# Substitutions in a nanobody designed against the toxin RelE

The nanobody covers a patch of the addiction module toxin RelE formed mainly by the N-terminal strand and the helices that follow it, where hydrophobic side chains lie among charged ones. All structures and changes in binding described here are computed, not measured.

Target sequence: MIEYSDNFLKEAKKLSKKYKLLKTDLKQAVNEILDNQDLGVYLGCDLYKKRVKNSSIPTGKSGGFRIIIYKQVEEKIILISIYSKNDKESLTDEELSELVNLHFNK

Starting nanobody, numbered sequentially rather than by an antibody scheme: QLQLVESGGGLVQAGGSLRLSCTASGFAKYMGWFRQGPGKEREFVASITVTMELTNYADSVKGRFTISRDNAKNTLYLQMNSLKSEDTAVYYCAAAQKGSTGSRDSPSVYDYWGKGTRVTVSS

Folding the sequences together gives this model.
């Protein structure tokens, strides 16, 4: 079971206006998470960063997407944020904590 | 007020298929299907985010059921294949217009509900 935070959906909608194949790329990323338990690189504090191919840019060009995933043991997988590497290199610990708190404190 | 009207229920043999439809009268952020069997609590079946079309399924239906939408018709579908007797239930369409911190498998995060359509799976 994967949950999509409101922040994640807002960011994805914004990116989908620029990157026309985003929906397809996200469907594949979700299948990788569900079928292969591929959450990407562990960041600490139950957070993971998953690299996602950007099919809307030429093959071999850098600038893929990153998805921030929150998962506690035996709990649901929550997609917290998505961004393009062209817009952002990484998120700070404070930004990550704020995104998790925003999702749970609504 | 958002109105939801389900259709497509009926009697079907085990192993058969049905397609449920739900027409919505307005915008929703996410929609889902729930079901309630005799003497049971309402349980989650599947959900979809409307704009990004990202889906979730209950474990009991994964691989057999497919949720989808026709955005032009504002209609939600549930394609049900390989039906089993335990799939017998009243199926409800649900929708939410606002964001929620709750899990989309919880009925409490959905603001609007249809009247339901009955599915009976015979052995």
């Amino acid at each position: 079971m994967i949950e999509y935070s409101d922040n994640f959906l807002k960011e994805a909608k914004k990116l989908s206006k620029k990157y026309k194949l985003l929906k397809t790329d996200l469907k594949q990323a979700v299948n990788e998470i569900l079928d292969n338990q591929d959450l990407g690189v562990y960041l600490g504090c139950d957070l993971y960063k998953k690299r996602v191919k950007n099919s809307s840019i030429p093959t071999g060009k850098s600038g893929g997407f990153r998805i921030i995933i929150y998962k506690q043991v035996e709990e649901k997988i929550i997609l917290i944020s998505i961004y393009s590497k062209n817009d952002k290199e990484s998120l700070t610990d404070e930004e990550l904590s704020e995104l998790v708190n925003l999702h749970f404190n609504k | 007020q958002l109105q939801l009207v389900e259709s497509g229920g009926g009697l079907v043999q085990a192993g058969g298929s049905l397609r449920l439809s739900c027409t919505a009268s307005g915008f929703a952020k996410y929609m889902g299907w729930f079901r309630q069997g005799p003497g049971k609590e309402r349980e989650f079946v599947a959900s979809i985010t409307v704009t990004m079309e990202l889906t979730n399924y209950a474990d009991s239906v994964k691989g057999r059921f497919t949720i989808s939408r026709d955005n032009a018709k504002n209609t939600l579908y549930l394609q049900m294949n390989s039906l089993k007797s335990e799939d017998t239930a009243v199926y409800y369409c649900a929708a939410a217009q606002k964001g929620s911190t709750g899990s989309r498998d919880s009925p409490s995060v959905y603001d609007y509900w249809g009247k339901g359509t009955r599915v009976t799976v015979s052995s």

Each variant is made from the running best, initially this starting design, and compared with it.

1. For p.Thr51Ile/p.Thr101Val, predicted affinity is much weaker. In the starting binder, Thr51 rests against target Lys13 and makes a backbone hydrogen bond to target Lys23, while Thr101 touches target Lys106. Both substitutions remove a hydroxyl, but the variant cannot be placed reliably on RelE, so no new contacts explain the loss.

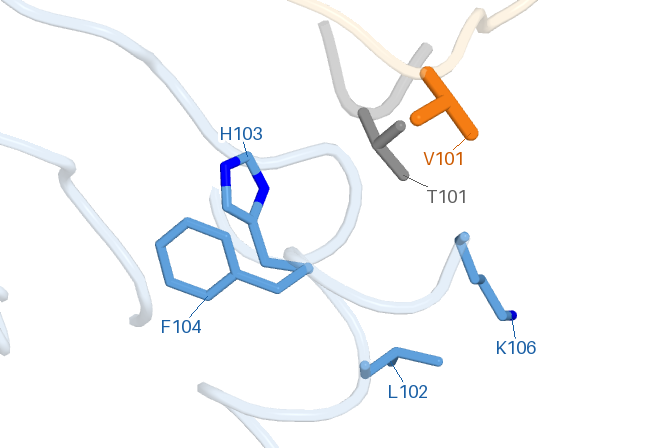
The p.Thr101Val site, with the old side chain in gray, the new one in orange, and target Leu102, His103, Phe104 and Lys106 in blue. In every panel, a dashed line is a polar contact in that particular model; a bond that most other predictions lack is treated as absent in the text.

2. According to the prediction, p.Thr51Leu/p.Thr101Gly binds far worse than the running best. Leucine brings nonpolar bulk to the position beside target Lys13, and glycine removes the side chain that meets target Lys106. The modelled complex is uncertain, and the two effects cannot be separated.

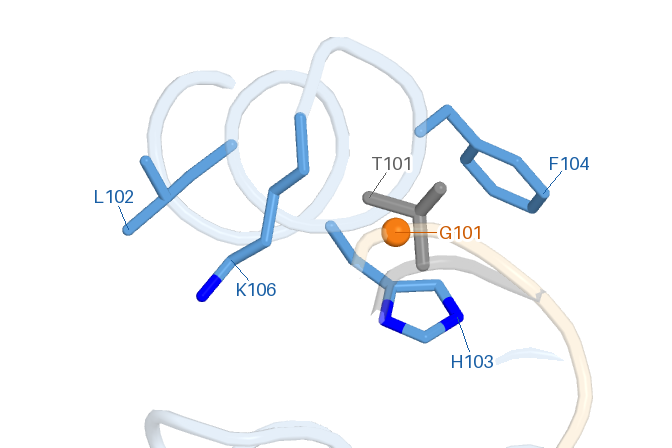
The p.Thr101Gly site with target Leu102, His103, Phe104 and Lys106.

3. If p.Thr55Ser is introduced, binding is expected to stay about the same. Threonine and serine alike only graze target Tyr4, which suggests that the lost methyl group contributes little. The starting design remains the running best.

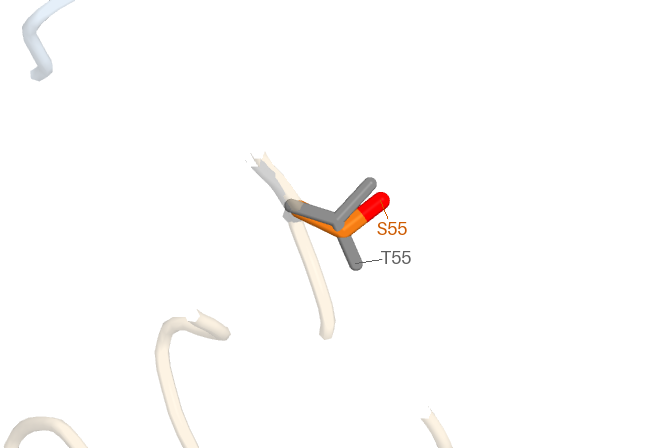
The p.Thr55Ser site, with no target residue near enough to draw.

4. The p.Leu54Asn/p.Ser103Asp/p.Asp105Thr variant is predicted to bind far worse. Binder Leu54 lies against target Tyr4 and Leu26, binder Ser103 hydrogen-bonds to target Glu3 and Lys76, and binder Asp105 forms a salt bridge with that same lysine. No dependable structure emerges. Plausible causes are a polar amide at a hydrophobic site, a new negative charge near target Glu3, and loss of the salt bridge.

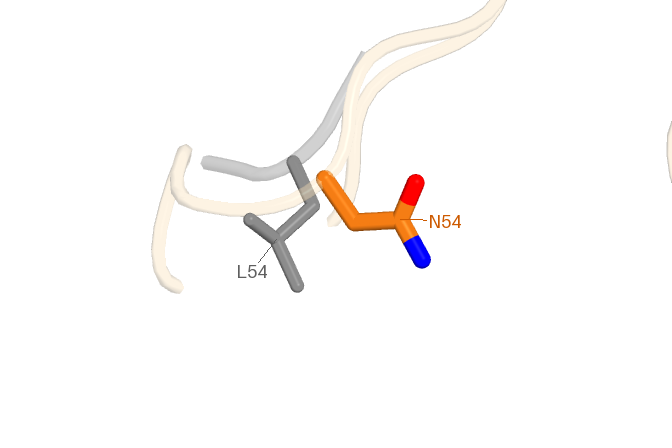
The p.Leu54Asn site, with the old binder overlaid on the new pose and no target residue in drawing range.

5. With p.Leu54Tyr/p.Gly99Asn/p.Ser103Tyr, computed affinity falls sharply. Binder Gly99 only brushes target Asp6 and Lys106, whereas the other two positions supply the packing and hydrogen bonds just described. All three side chains grow, so crowding is possible, although the variant's placement is too doubtful to show it.

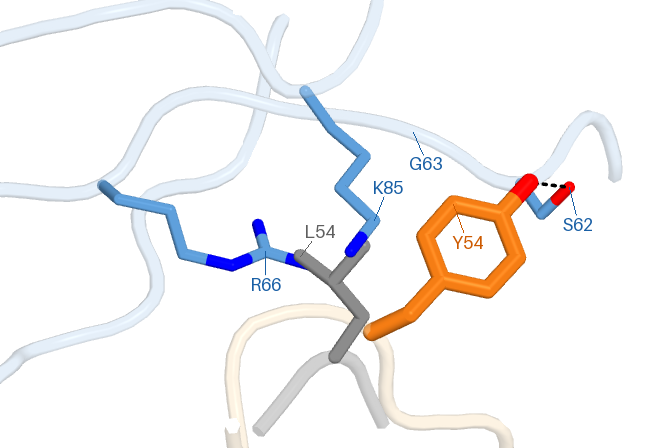
The p.Leu54Tyr site with target Ser62, Gly63, Arg66 and Lys85, the old binder overlaid on the new pose.

6. The prediction puts p.Leu54Phe/p.Thr101Gln far below the running best. Phenylalanine is hydrophobic, but its ring may not fit where leucine meets target Tyr4 and Leu26. Glutamine also lengthens the side chain beside target Lys106, and without a trustworthy complex either could be responsible.

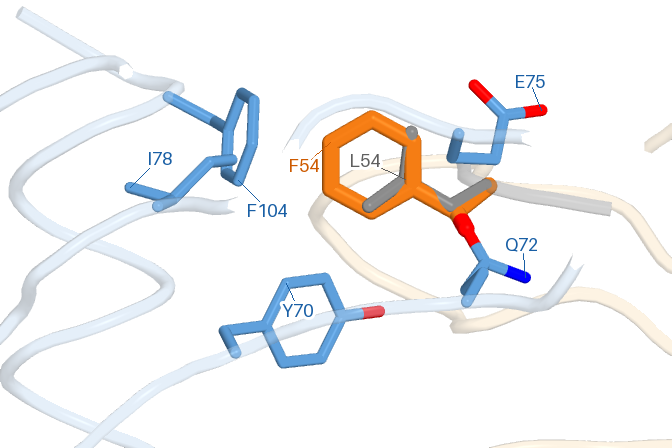
The p.Leu54Phe site with target Tyr70, Gln72, Glu75, Ile78 and Phe104, the old binder overlaid on the new pose.

7. If p.Leu54Met/p.Asn56Met/p.Thr101Leu is introduced, the expected result is severely impaired binding. Binder Asn56 touches target Met1 and hydrogen-bonds to the backbone of target Ile2, a role methionine is poorly suited to fill. The side chains facing target Leu26 and Lys106 change too, and no clear binding arrangement is found, so the cause stays open.

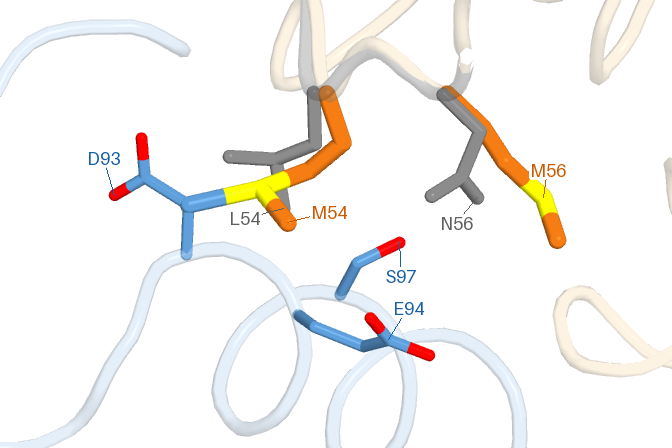
The p.Leu54Met/p.Asn56Met sites with target Asp93, Glu94 and Ser97, the old binder overlaid on the new pose.

8. The p.Thr51Gln/p.Glu53Asp/p.Thr101Gly variant is predicted to bind better. Binder Gln51 keeps threonine's contacts with target Lys13 and Lys23. The shorter Asp53 retains the salt bridge to target Lys23 but loses the one to Lys27. Binder Gly101 replaces packing against target Lys106 with a hydrogen bond between the two backbones, perhaps because glycine permits a closer approach. Variant 2 also contains this glycine, so it does not ensure a gain, and positions 51 and 53 apparently matter singly or together. All three substitutions are carried forward.

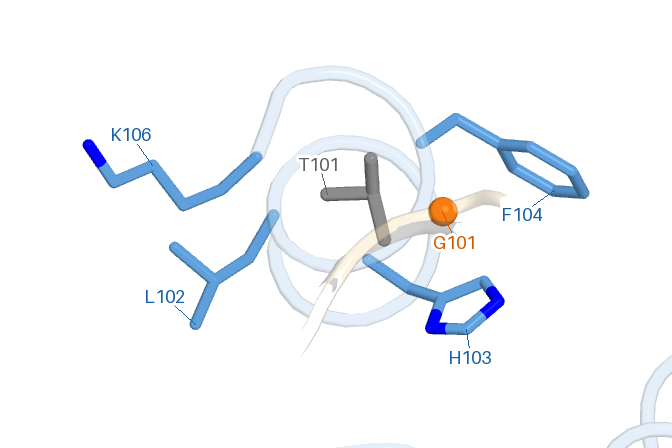
The p.Thr101Gly site with target Leu102, His103, Phe104 and Lys106.

9. For p.Val109Asp, predicted affinity improves. Neither residue makes lasting contact with RelE, so the effect is probably indirect. Elsewhere, binder Ser100 and the Gly101 backbone gain hydrogen bonds to target Asp6, and the binder's Thr55 backbone gains one to target Tyr4. In exchange, binder Tyr30 and Thr49 lose their packing against target Leu9, and binder Ser103 loses its bond to target Glu3. Aspartate may favor a different set of the third binding loop. This variant becomes the running best.

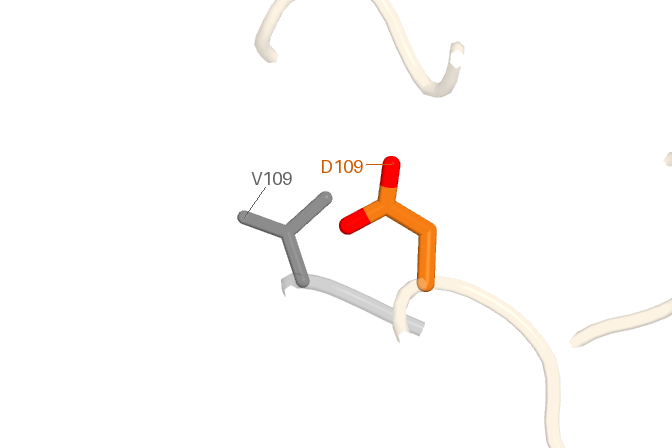
The p.Val109Asp site, with no target residue near enough to draw.

10. According to the prediction, p.Met52Tyr/p.Asn56Tyr binds far worse than the running best. Binder Met52 nestles among target Ala12, Lys13, Ser16 and Lys23, while binder Asn56 bonds to the backbone of target Ile2. Two rigid rings may be hard to accommodate here, but the new contacts cannot be assigned reliably.

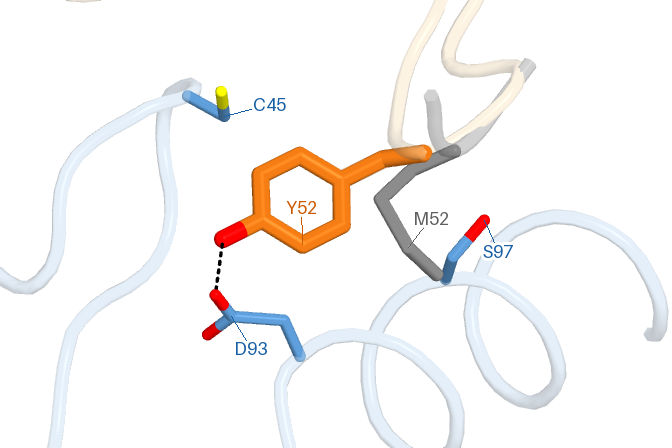
The p.Met52Tyr site with target Cys45, Asp93 and Ser97, the old binder overlaid on the new pose.

11. If p.Met52Phe is introduced, binding is expected to weaken. Phenylalanine keeps methionine's partners and also reaches target Leu22 and Leu26, while binder Asp53 and Ser103 gain packing against target Lys23 and Met1, respectively. However, binder Gln51 loses its backbone hydrogen bond to target Lys23. The ring may displace the loop, at a cost that the added packing does not repay.

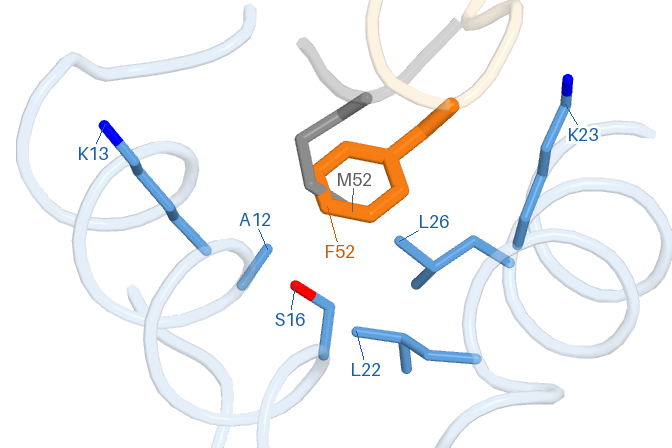
The p.Met52Phe site with target Ala12, Lys13, Ser16, Leu22, Lys23 and Leu26.

12. The p.Gly101Thr/p.Gly102Arg variant is computed to bind far worse. In the running best, the two glycine backbones hydrogen-bond to target Asp6 and Tyr4, respectively. Threonine instead leans on target Lys106, arginine scarcely reaches target Glu3, and binder Ser100 loses its bond to target Asp6. Binder Tyr30 picks up a bond to that aspartate and, with Thr49, regains packing against target Leu9, apparently without compensating. Side chains at one or both positions probably keep the loop from lying close to the target strand.

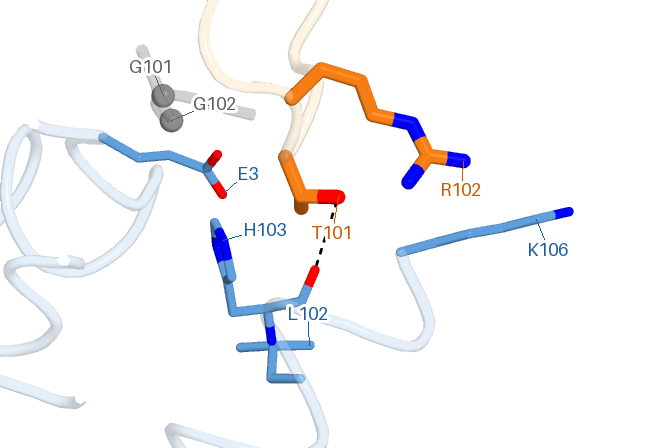
The p.Gly101Thr/p.Gly102Arg sites with target Glu3, Leu102, His103 and Lys106, the old binder overlaid on the new pose.

13. With p.Leu54Ile/p.Thr55Val/p.Gly101Arg, modelled affinity drops steeply. Beforehand, binder Leu54 contacts target Tyr4, Phe8 and Leu26, and the other two positions make backbone hydrogen bonds to target Tyr4 and Asp6. Isoleucine branches closer to the backbone than leucine, and arginine is far larger than glycine. Either might spoil the fit, but no credible complex is available to check.

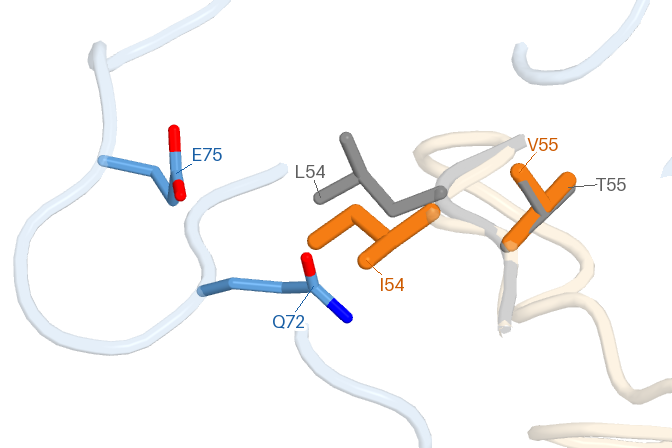
The p.Leu54Ile/p.Thr55Val sites with target Gln72 and Glu75, the old binder overlaid on the new pose.

14. The prediction has p.Gly102Tyr/p.Ser103Lys binding far worse than the running best. Binder Gly102 pairs with the backbone of target Tyr4, and binder Ser103 hydrogen-bonds to target Lys76. The variant's position is unresolved, though a ring could obstruct the backbone pairing and the new lysine could repel the target's.

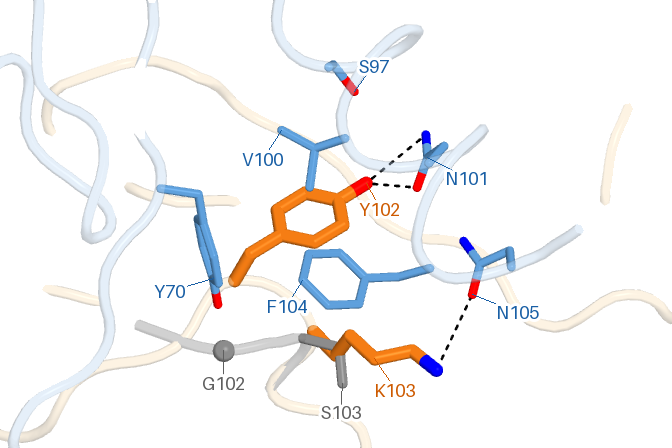
The p.Gly102Tyr/p.Ser103Lys sites with target Tyr70, Ser97, Val100, Asn101, Phe104 and Asn105, the old binder overlaid on the new pose.

15. If p.Ser100Gly is introduced, the predicted result is weaker binding. Serine hydrogen-bonds to target Asp6, whereas glycine hardly meets it, and new packing of binder Ser103 against target Met1 does not make up the difference. This single substitution suggests that the hydroxyl is useful, although added loop flexibility could also contribute.

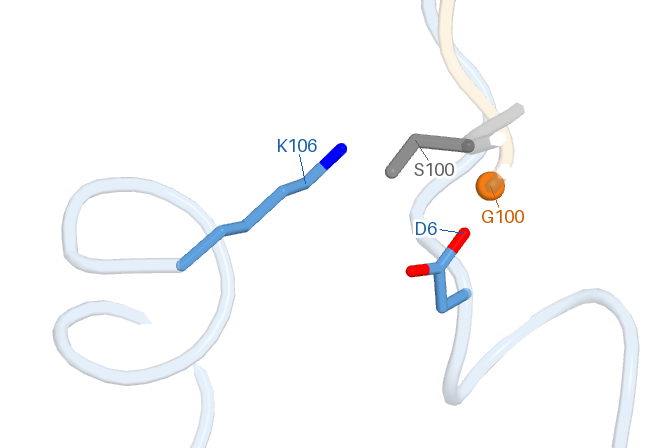
The p.Ser100Gly site with target Asp6 and Lys106.

16. The p.Lys29Glu/p.Thr49Ile variant is predicted to bind better. Binder Thr49 only skims target Leu9, but isoleucine packs against both Tyr4 and Leu9 of the target, plausibly covering this hydrophobic patch more fully. Binder Asp53 switches its salt bridge from target Lys23 to Lys27, binder Gln51 stops packing against target Lys13, and binder Thr55 loses its backbone bond to target Tyr4. Position 29 has no persistent target contact before or after, yet its charge reversal could act at a distance, so neither substitution earns sole credit. Both are kept.

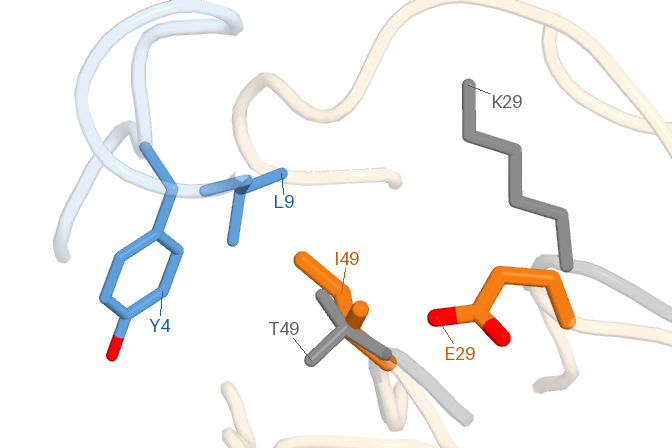
The p.Lys29Glu/p.Thr49Ile sites with target Tyr4 and Leu9.

The best design overall is variant 16, which carries p.Lys29Glu/p.Thr49Ile/p.Thr51Gln/p.Glu53Asp/p.Thr101Gly/p.Val109Asp. It is predicted to bind far better than the starting nanobody, and its interface is modelled with confidence.

Final sequence: QLQLVESGGGLVQAGGSLRLSCTASGFAEYMGWFRQGPGKEREFVASIIVQMDLTNYADSVKGRFTISRDNAKNTLYLQMNSLKSEDTAVYYCAAAQKGSGGSRDSPSDYDYWGKGTRVTVSS

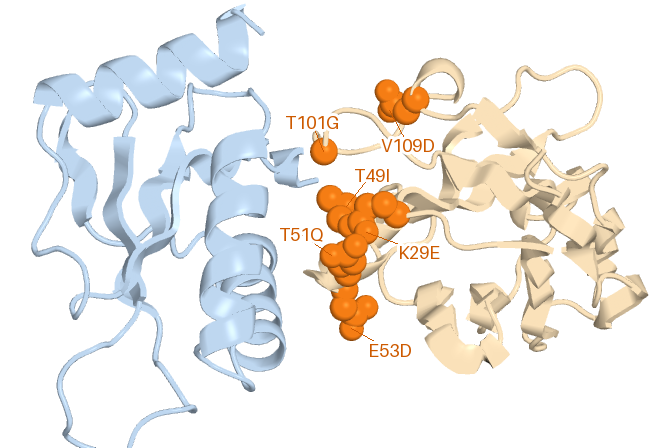
The whole final complex, with RelE in pale blue, the nanobody in pale orange, and side chains that differ from the start as orange spheres.

Against this surface, the predictions favor an aliphatic center: binder Ile49 and Leu54 covering target Tyr4, Leu9 and Leu26, and the binder's flexible Met52 against target Ala12, Lys13 and Ser16. Binder Phe44 covers target Met1. Around them, the favored groups are polar and complementary in charge. Binder Gln51 and Asn56 hydrogen-bond to target Lys13 and the Ile2 backbone, while binder Asp53, Lys62 and Asp105 pair with target Lys27, Asp35 and Lys76, respectively. The third loop fares best with small residues, Ser100, Gly101, Gly102 and Ser103, which bond to target Asp6, Tyr4 and Lys76, and with aspartate at binder position 109, outside the interface.

The predictions argue against aromatic rings at binder position 52, removal of the Ser100 hydroxyl, and bulky or charged side chains at 101 to 103. They also favor leaving Leu54 alone, although these last two cautions rest on variants with several substitutions at once.